Nanobody designs against a carboxypeptidase regulatory-like domain-containing protein

The target was a carboxypeptidase regulatory-like domain-containing protein: MGLTRRLLWRSTPVLLLLTAVGCGAGTSEDLASVAGRVTCGMKPLAGAVVEFQPLERGGSPSSGTTDENGDYELMYSFDAPGAMVGDHVVRIRTARTDFDDQGNEIQLEERVPAEFNARSTLRRTVEPGDNRFDFDLPLPVD

The starting nanobody, numbered sequentially along its chain, was: QVQLVESGGGLVQAEGSLRLSCLVSGDVSYFDSLGWYRQAPGKQREFVARINIYDKINYADSVRGRFTISKDNSKKTLYLQMGSLQPEDTAVYYCRLLSYSEYWGQGTQVTVSS

Co-folded model of the target and the binder:
């Protein structure tokens, strides 16, 4: 016999999931694998954040950070890889907060033009299965 | 929507231990920083410990070696294991998530008696 008064758990997103309630097929049923590479003038763009924001109202974005080879994989949540199936606006940015060896916050410079992030009209459609989207940005990194 | 809820604060004797938890609700695909800050009465809020998305960890010098930050992705929970607590560790401890936006929890009181 647990607690006599149930705490008001916040309305769990489980009831708001687009998928049927039941077996472990919740948010993962609508997710598809997305990976790719970001370059600038054929040169890898490392440390960039790639965000896929669903056009579907209320959809959660997926993000990935590019490695030293410019490669990224999207994550929908802490341990759920992929992105929602459907149309997305894609944003790519290098501005972000990092930390030096002493733990001080460092603001990394934005080196990607606003038409690929803040004012992005870049669109991609995520299909069921494995998706690969590469981006070669037109502005060179000095 | 992302929300942060701390728990695990309380009253503890000097040299004691506490573990704080921060539950991250909502779907979080990215963060620059997920960490702990504290504010003692009459003082500015100060950094305690943080972890980034690559699992790089930083500690404030005042807690290095005594506190351990960790996360459990499956439980969407950030932890702060606090050991060798001293009266100067008394503060409200806040969980912070920094991404495109900044999110803070409500805070949890830690009181260390001598």
């Amino acid at each position: 016999m647990g607690l006599t008064r149930r705490l008001l758990w916040r309305s769990t997103p489980v009831l708001l999931l687009l998928t049927a309630v039941g077996c472990g097929a919740g948010t993962s049923e609508d997710l598809a694998s997305v990976a790719g590479r970001v370059t600038c003038g054929m040169k890898p763009l490392a440390g960039a954040v790639v965000e896929f924001q669903p056009l579907e109202r209320g959809g959660s974005p997926s993000s990935g950070t590019t490695d030293e080879n410019g490669d990224y994989e999207l994550m929908y949540s802490f341990d759920a890889p992929g992105a929602m199936v459907g149309d997305h606006v894609v944003r790519i940015r290098t501005a972000r907060t990092d930390f030096d060896d002493q733990g001080n916050e460092i603001q990394l410079e934005e080196r990607v033009p606003a038409e690929f992030n803040a004012r992005s009209t870049l669109r991609r459609t995520v299909e069921p299965g494995d998706n690969r989207f590469d981006f070669d940005l037109p502005l060179p990194v000095d | 929507q992302v929300q942060l809820v701390e728990s695990g604060g309380g009253l503890v004797q000097a040299e004691g231990s506490l573990r704080l938890s921060c539950l991250v609700s909502g779907d979080v695909s990215y963060f620059d920083s997920l960490g702990w800050y504290r504010q003692a009465p009459g003082k500015q809020r100060e950094f305690v410990a943080r972890i980034n998305i690559y699992d790089k960890i930083n500690y404030a010098d005042s807690v290095r070696g005594r506190f351990t930050i960790s996360k459990d992705n499956s439980k969407k929970t950030l932890y702060l294991q606090m050991g060798s607590l001293q009266p100067e560790d008394t503060a409200v401890y806040y969980c912070r998530l920094l991404s495109y936006s900044e999110y803070w929890g409500q805070g949890t009181q830690v009181t260390v008696s001598s």

All structures and outcomes described here were computed predictions, and none was measured.

Design 1. The first change was I53W, in the binder's CDR2, where the isoleucine had no consistent contact with the target. In short, binding was predicted to improve, and this design became the baseline. W53 lay against target M75 and F78, and binder Y30 gained contact with target T65, although a backbone hydrogen bond between binder V28 and target F78 was lost. The large indole probably reached nonpolar surface that isoleucine could not cover.

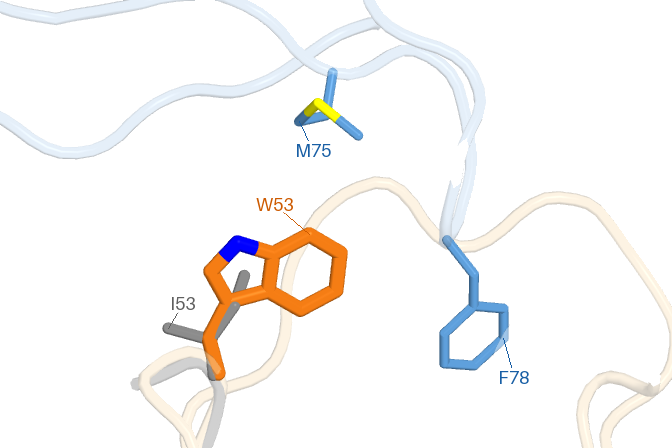
I53W beside target M75 and F78, with the old side chain in gray, the new one in orange and target residues in blue. Only one of the repeated predictions is pictured each time, with dashes for its possible hydrogen bonds; only those that persist from model to model count as bonds in the text.

Design 2. L98Y replaced a CDR3 leucine that rested against target T97. The mutant looked like a step backward in predicted binding and was set aside. Tyrosine still touched T97, while target F99 lost its contact with binder S33 and gained one with binder K56. The larger ring found no new partner, but these contacts did not clearly explain the decline.

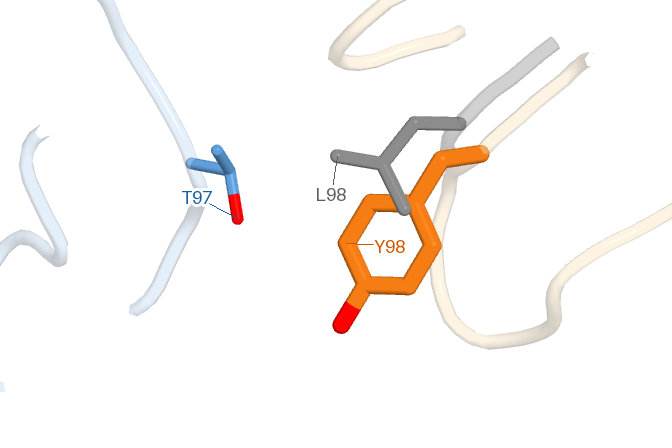
L98Y beside target T97.

Design 3. F31Q and S33M altered two CDR1 residues, which had leaned on target F78 and F99, respectively. Predicted binding went down against the baseline, and neither change was kept. Q31 still met F78, and M33 reached target T97 as well as F99, but the binder shifted. New interactions, including a salt bridge from binder D32 to target R93, came with lost contacts at target T65 and Y76. Either the removal of an aromatic ring or the added bulk of methionine could have been responsible.

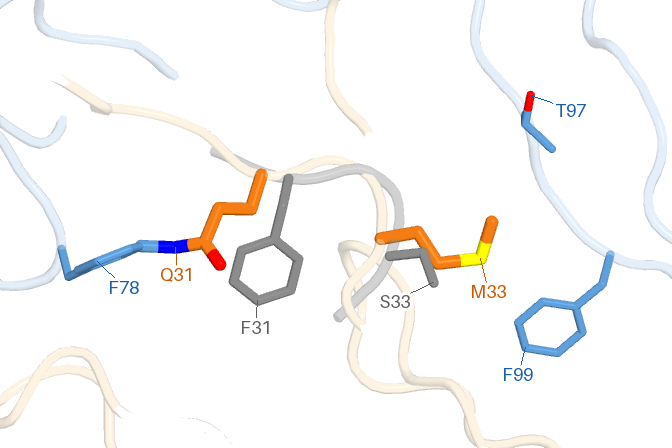
F31Q and S33M with target F78, T97 and F99.

Design 4. Y30W and Y54P replaced two binder tyrosines. Y30, in CDR1, had touched target V49 and T65, while Y54, in CDR2, had packed against T65 and hydrogen-bonded to it. The predicted direction for binding was steeply downward, and the baseline stood. No reliable placement of the binder emerged. Tryptophan may have crowded the site, or proline may have distorted CDR2, but their effects could not be separated.

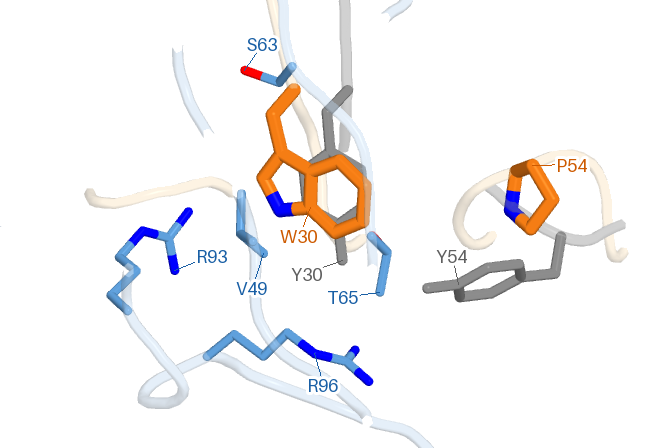
Y30W and Y54P with target V49, S63, T65, R93 and R96.

Design 5. N52W changed a CDR2 asparagine that had no persistent target contact. Put briefly, much weaker binding was expected, and the change was dropped. The complex could not be modelled with confidence, so there were no new contacts to interpret. One possibility was that position 52, unlike its neighbor 53, had no room for an indole.

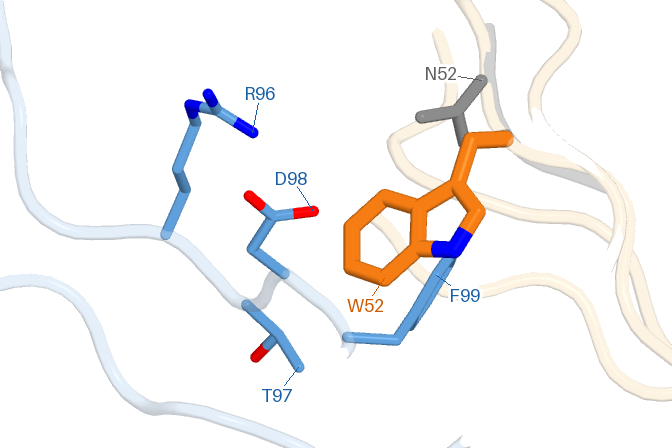
N52W laid onto the earlier design's pose, with target R96, T97, D98 and F99.

Design 6. Y30N in CDR1 was combined with Y100R in CDR3. Y30 had lain against target V49 and T65, and Y100 had only grazed target R93. This mutant looked like an improvement in predicted binding and became the baseline, with W53 retained. N30 and the backbone of binder F31 both hydrogen-bonded to target R96. The backbone of binder S29 bonded to target S63, and binder V28 recovered its bond to target F78, while binder S33 and Y54 lost touch with target F99 and T65, respectively. R100 packed against R93, bringing two positive charges close together. A smaller residue at 30 may have let CDR1 settle into better hydrogen bonding, but neither change was tested alone.

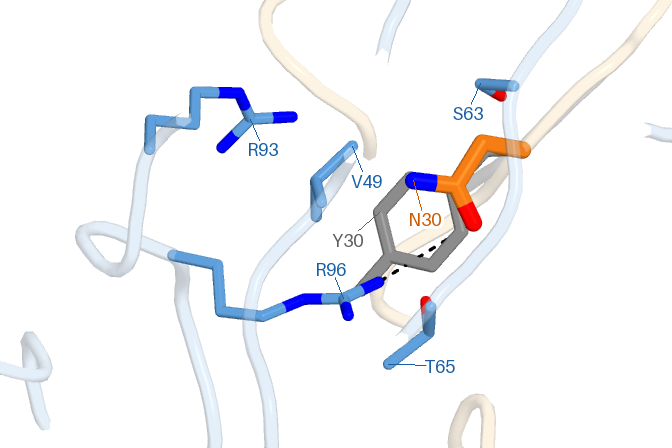
Y30N with target V49, S63, T65, R93 and R96.

Design 7. W53I restored the original CDR2 residue. In the new baseline, the tryptophan had been nestled against target T65, R96, D98 and L108. Predicted binding fell far below the baseline, so W53 stayed. Isoleucine reached only T65 and R96, and the backbone hydrogen bonds from binder S29 and F31 disappeared, although binder N30 gained a bond to T65. Together with design 1, this suggested that the broad ring was valuable in both settings, and that here it also helped to seat CDR1.

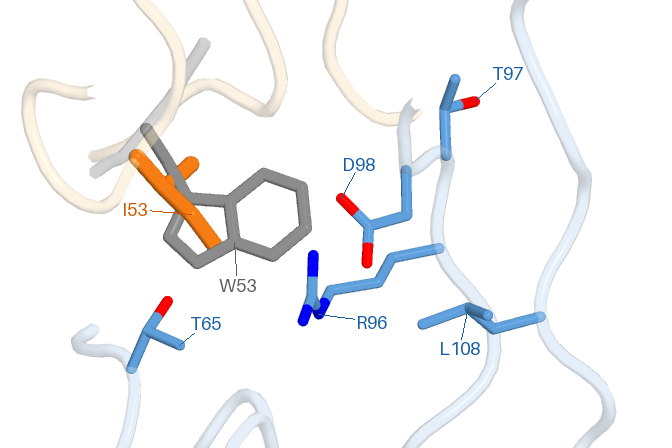
W53I with target T65, R96, T97, D98 and L108.

Design 8. S29G removed a CDR1 side chain. The serine had fitted against target S62, S63 and Y76, bonding to S63 through both its hydroxyl and its backbone. The computed direction for binding was sharply downward, and the serine was kept. Glycine merely brushed target S63, M75, Y76 and S77. The binder shifted, separating its D27 from target Y76 and breaking the salt bridge from its R50 to target E105. The missing hydroxyl and a more flexible backbone probably deprived the loop of an anchor.

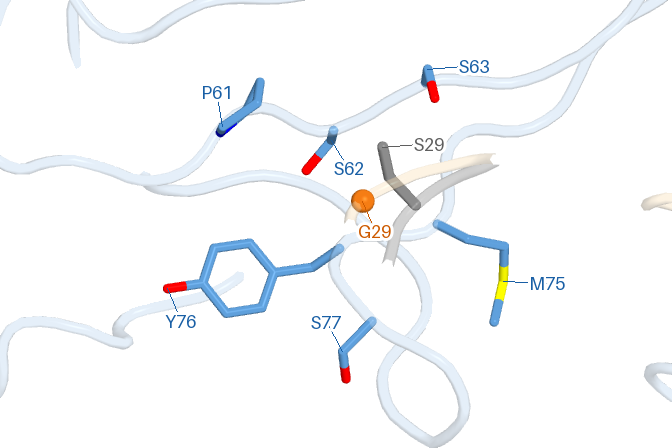
S29G with target P61, S62, S63, M75, Y76 and S77.

Design 9. V28I and N52V were made together. V28, in CDR1, had packed against target F78 and shared a backbone hydrogen bond with it. N52, in CDR2, by now hydrogen-bonded to target D98 and touched F99. The short version was a prediction of much worse binding, and both changes were discarded. I28 and V52 kept the packing but neither hydrogen bond, and the links from binder D27 to target Y76 and from binder R50 to target E105 also broke. Valine's side chain could not replace the polar bond to D98, a plausible cost, though the extra bulk at 28 may also have mattered.

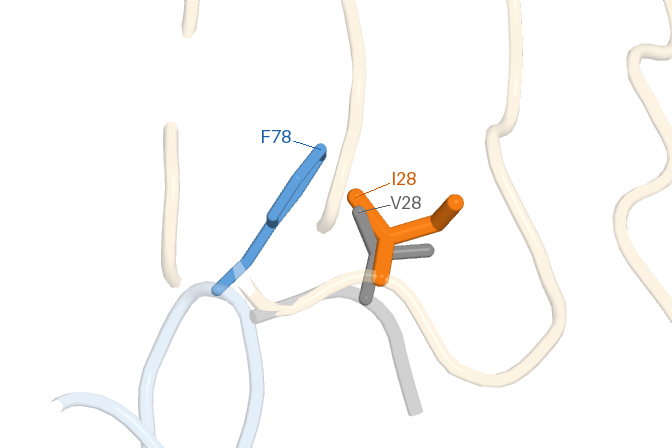
V28I beside target F78.

Design 10. S29W put a tryptophan in place of the CDR1 serine that sat among target S62, S63 and Y76. As modelled, the mutant looked like a long step backward and was not retained. W29 left those partners for target F78, while binder D27 lost target Y76 and binder V28 lost its backbone bond to F78. Since glycine had also fared badly, this site appeared to need a small side chain able to hydrogen-bond.

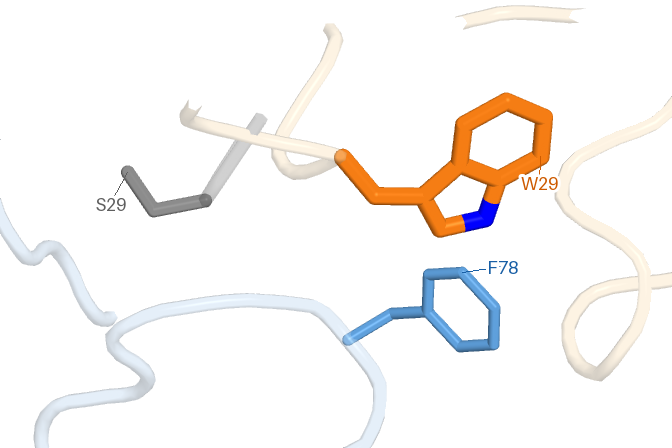
W29 of the S29W change beside target F78, with the old binder laid onto the new pose.

Design 11. Y54V replaced the CDR2 tyrosine, which in this baseline lay against target D98 and hydrogen-bonded to it. Predicted binding was about level with the baseline, which remained in place. Valine made no lasting target contact, and the salt bridge between binder K56 and target D101 vanished. These interactions apparently added little net stability, as can happen when water is an equally good partner for polar groups.

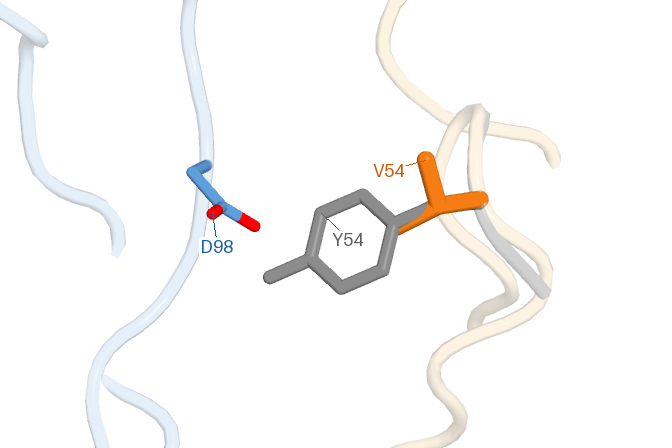
Y54V beside target D98.

Design 12. L97W enlarged a CDR3 leucine that only skimmed target F78. Predicted binding moved in no clear direction, and the leucine was retained. W97 found no stable partner on the target. Binder D27 exchanged target Y76 for P61, binder V28 lost its backbone bond to F78 but touched target S77, and binder S33 met target F99. Either the gains offset the losses, or the lost bonds mattered little by themselves.

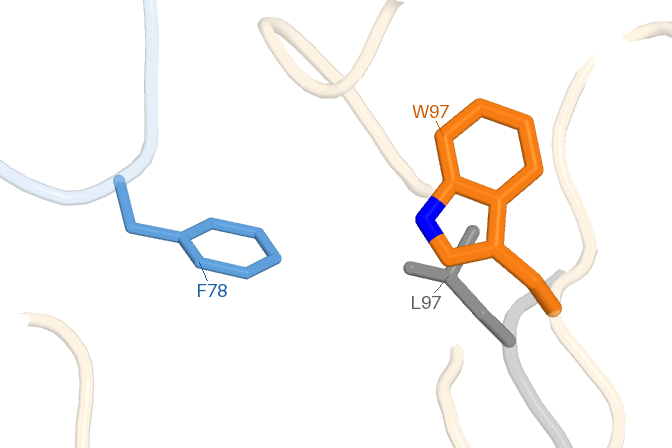
L97W with target F78.

Design 13. I57M changed a CDR2 residue in glancing contact with target F99. In brief, no real change in binding was predicted, and the baseline was unaltered. Methionine touched F99 just as lightly, and the only addition was a contact between binder framework residue N73 and target F78. Position 57 probably lay too far to the edge for this exchange of nonpolar side chains to matter.

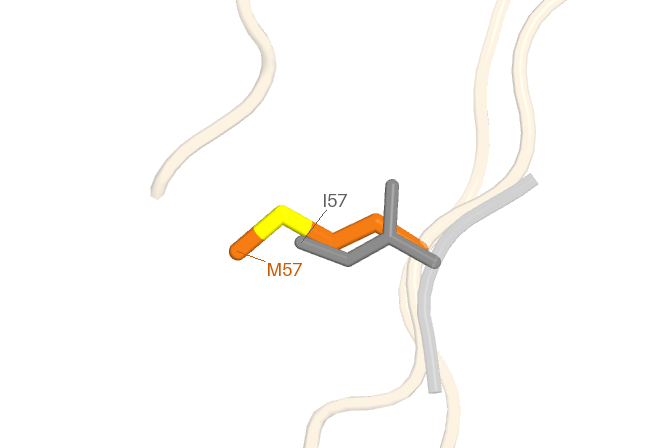
I57M, with no target residue close enough to be drawn.

Design 14. W53S was paired with R100Y. The CDR2 tryptophan had covered target T65, R96, D98 and L108, and the CDR3 arginine had rested beside target R93. The mutant looked like a major setback in predicted binding, and neither change was carried forward. It yielded no trustworthy binding geometry. Design 7 made the loss of the indole a likely cause, but a contribution from position 100 could not be excluded.

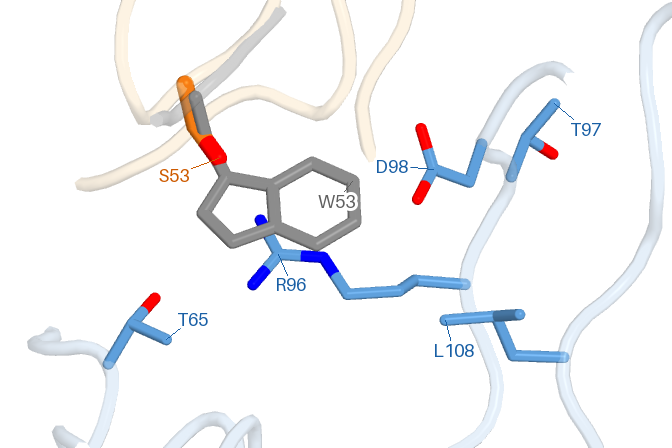
W53S laid onto the earlier design's pose, with target T65, R96, T97, D98 and L108.

Design 15. W53P put proline in place of the same tryptophan, which spanned target T65, R96, D98 and L108. Predicted binding was far down against the baseline, and the change was rejected. Proline scarcely reached T65, the binder shifted, and its D27 lost hold of target S60 and Y76. As with isoleucine, the smaller side chain probably left too much surface uncovered, and proline may also have strained the loop.

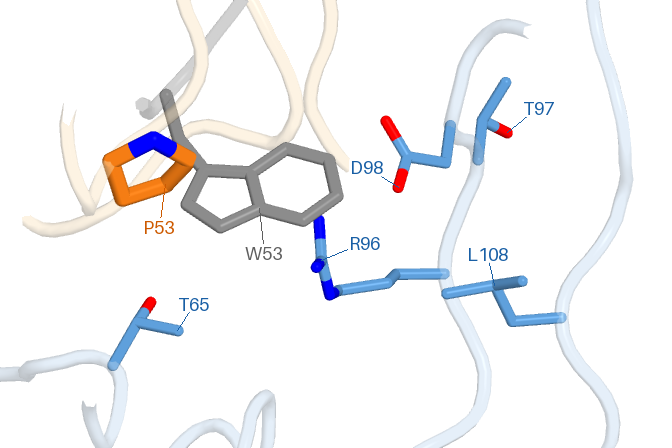
W53P with target T65, R96, T97, D98 and L108.

The best overall was design 6, which carried Y30N, I53W and Y100R. It had a confidently modelled interface and was predicted to bind far better than the starting nanobody.

Its sequence was: QVQLVESGGGLVQAEGSLRLSCLVSGDVSNFDSLGWYRQAPGKQREFVARINWYDKINYADSVRGRFTISKDNSKKTLYLQMGSLQPEDTAVYYCRLLSRSEYWGQGTQVTVSS

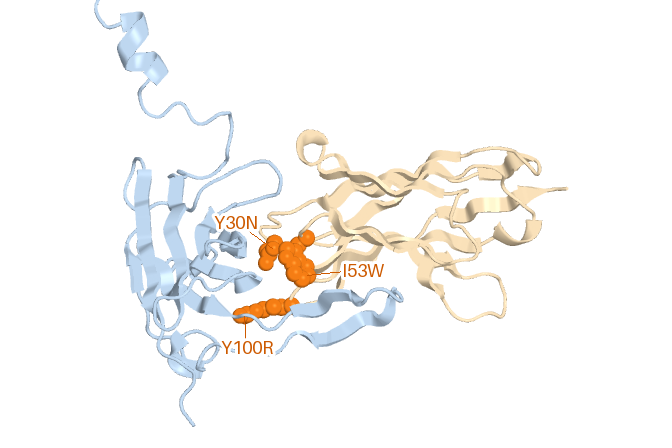
The whole final complex, with the target in pale blue, the binder in pale orange and the side chains that differ from the start as orange spheres.

The predictions favored an interface carried mainly by CDR1 and CDR2. The clearest preferences were for a large aromatic residue at binder position 53, where tryptophan covered target T65, R96, D98 and L108, and a small hydrogen-bonding residue at 29, where serine engaged target S63. Binder N30 and R100 were favored as a pair, with N30 bonding to target R96 and the contribution of R100 unresolved.

Around these positions, the favored design placed binder V28 and F31 against target F78, kept a small serine at 33 and offered binder N52 to target D98, although the evidence for these came largely from paired changes. Leucine was preferred to tyrosine at binder position 98. Salt bridges from binder D32 to target R96, and from binder R50 and R96 to target E105, were present but never tested directly. Binder positions 54, 57 and 97 tolerated valine, methionine and tryptophan, respectively, without predicted gain. The predictions argued most strongly against shrinking residue 53, putting glycine or tryptophan at 29, or putting tryptophan at 52, and against the pairs Y30W with Y54P and V28I with N52V.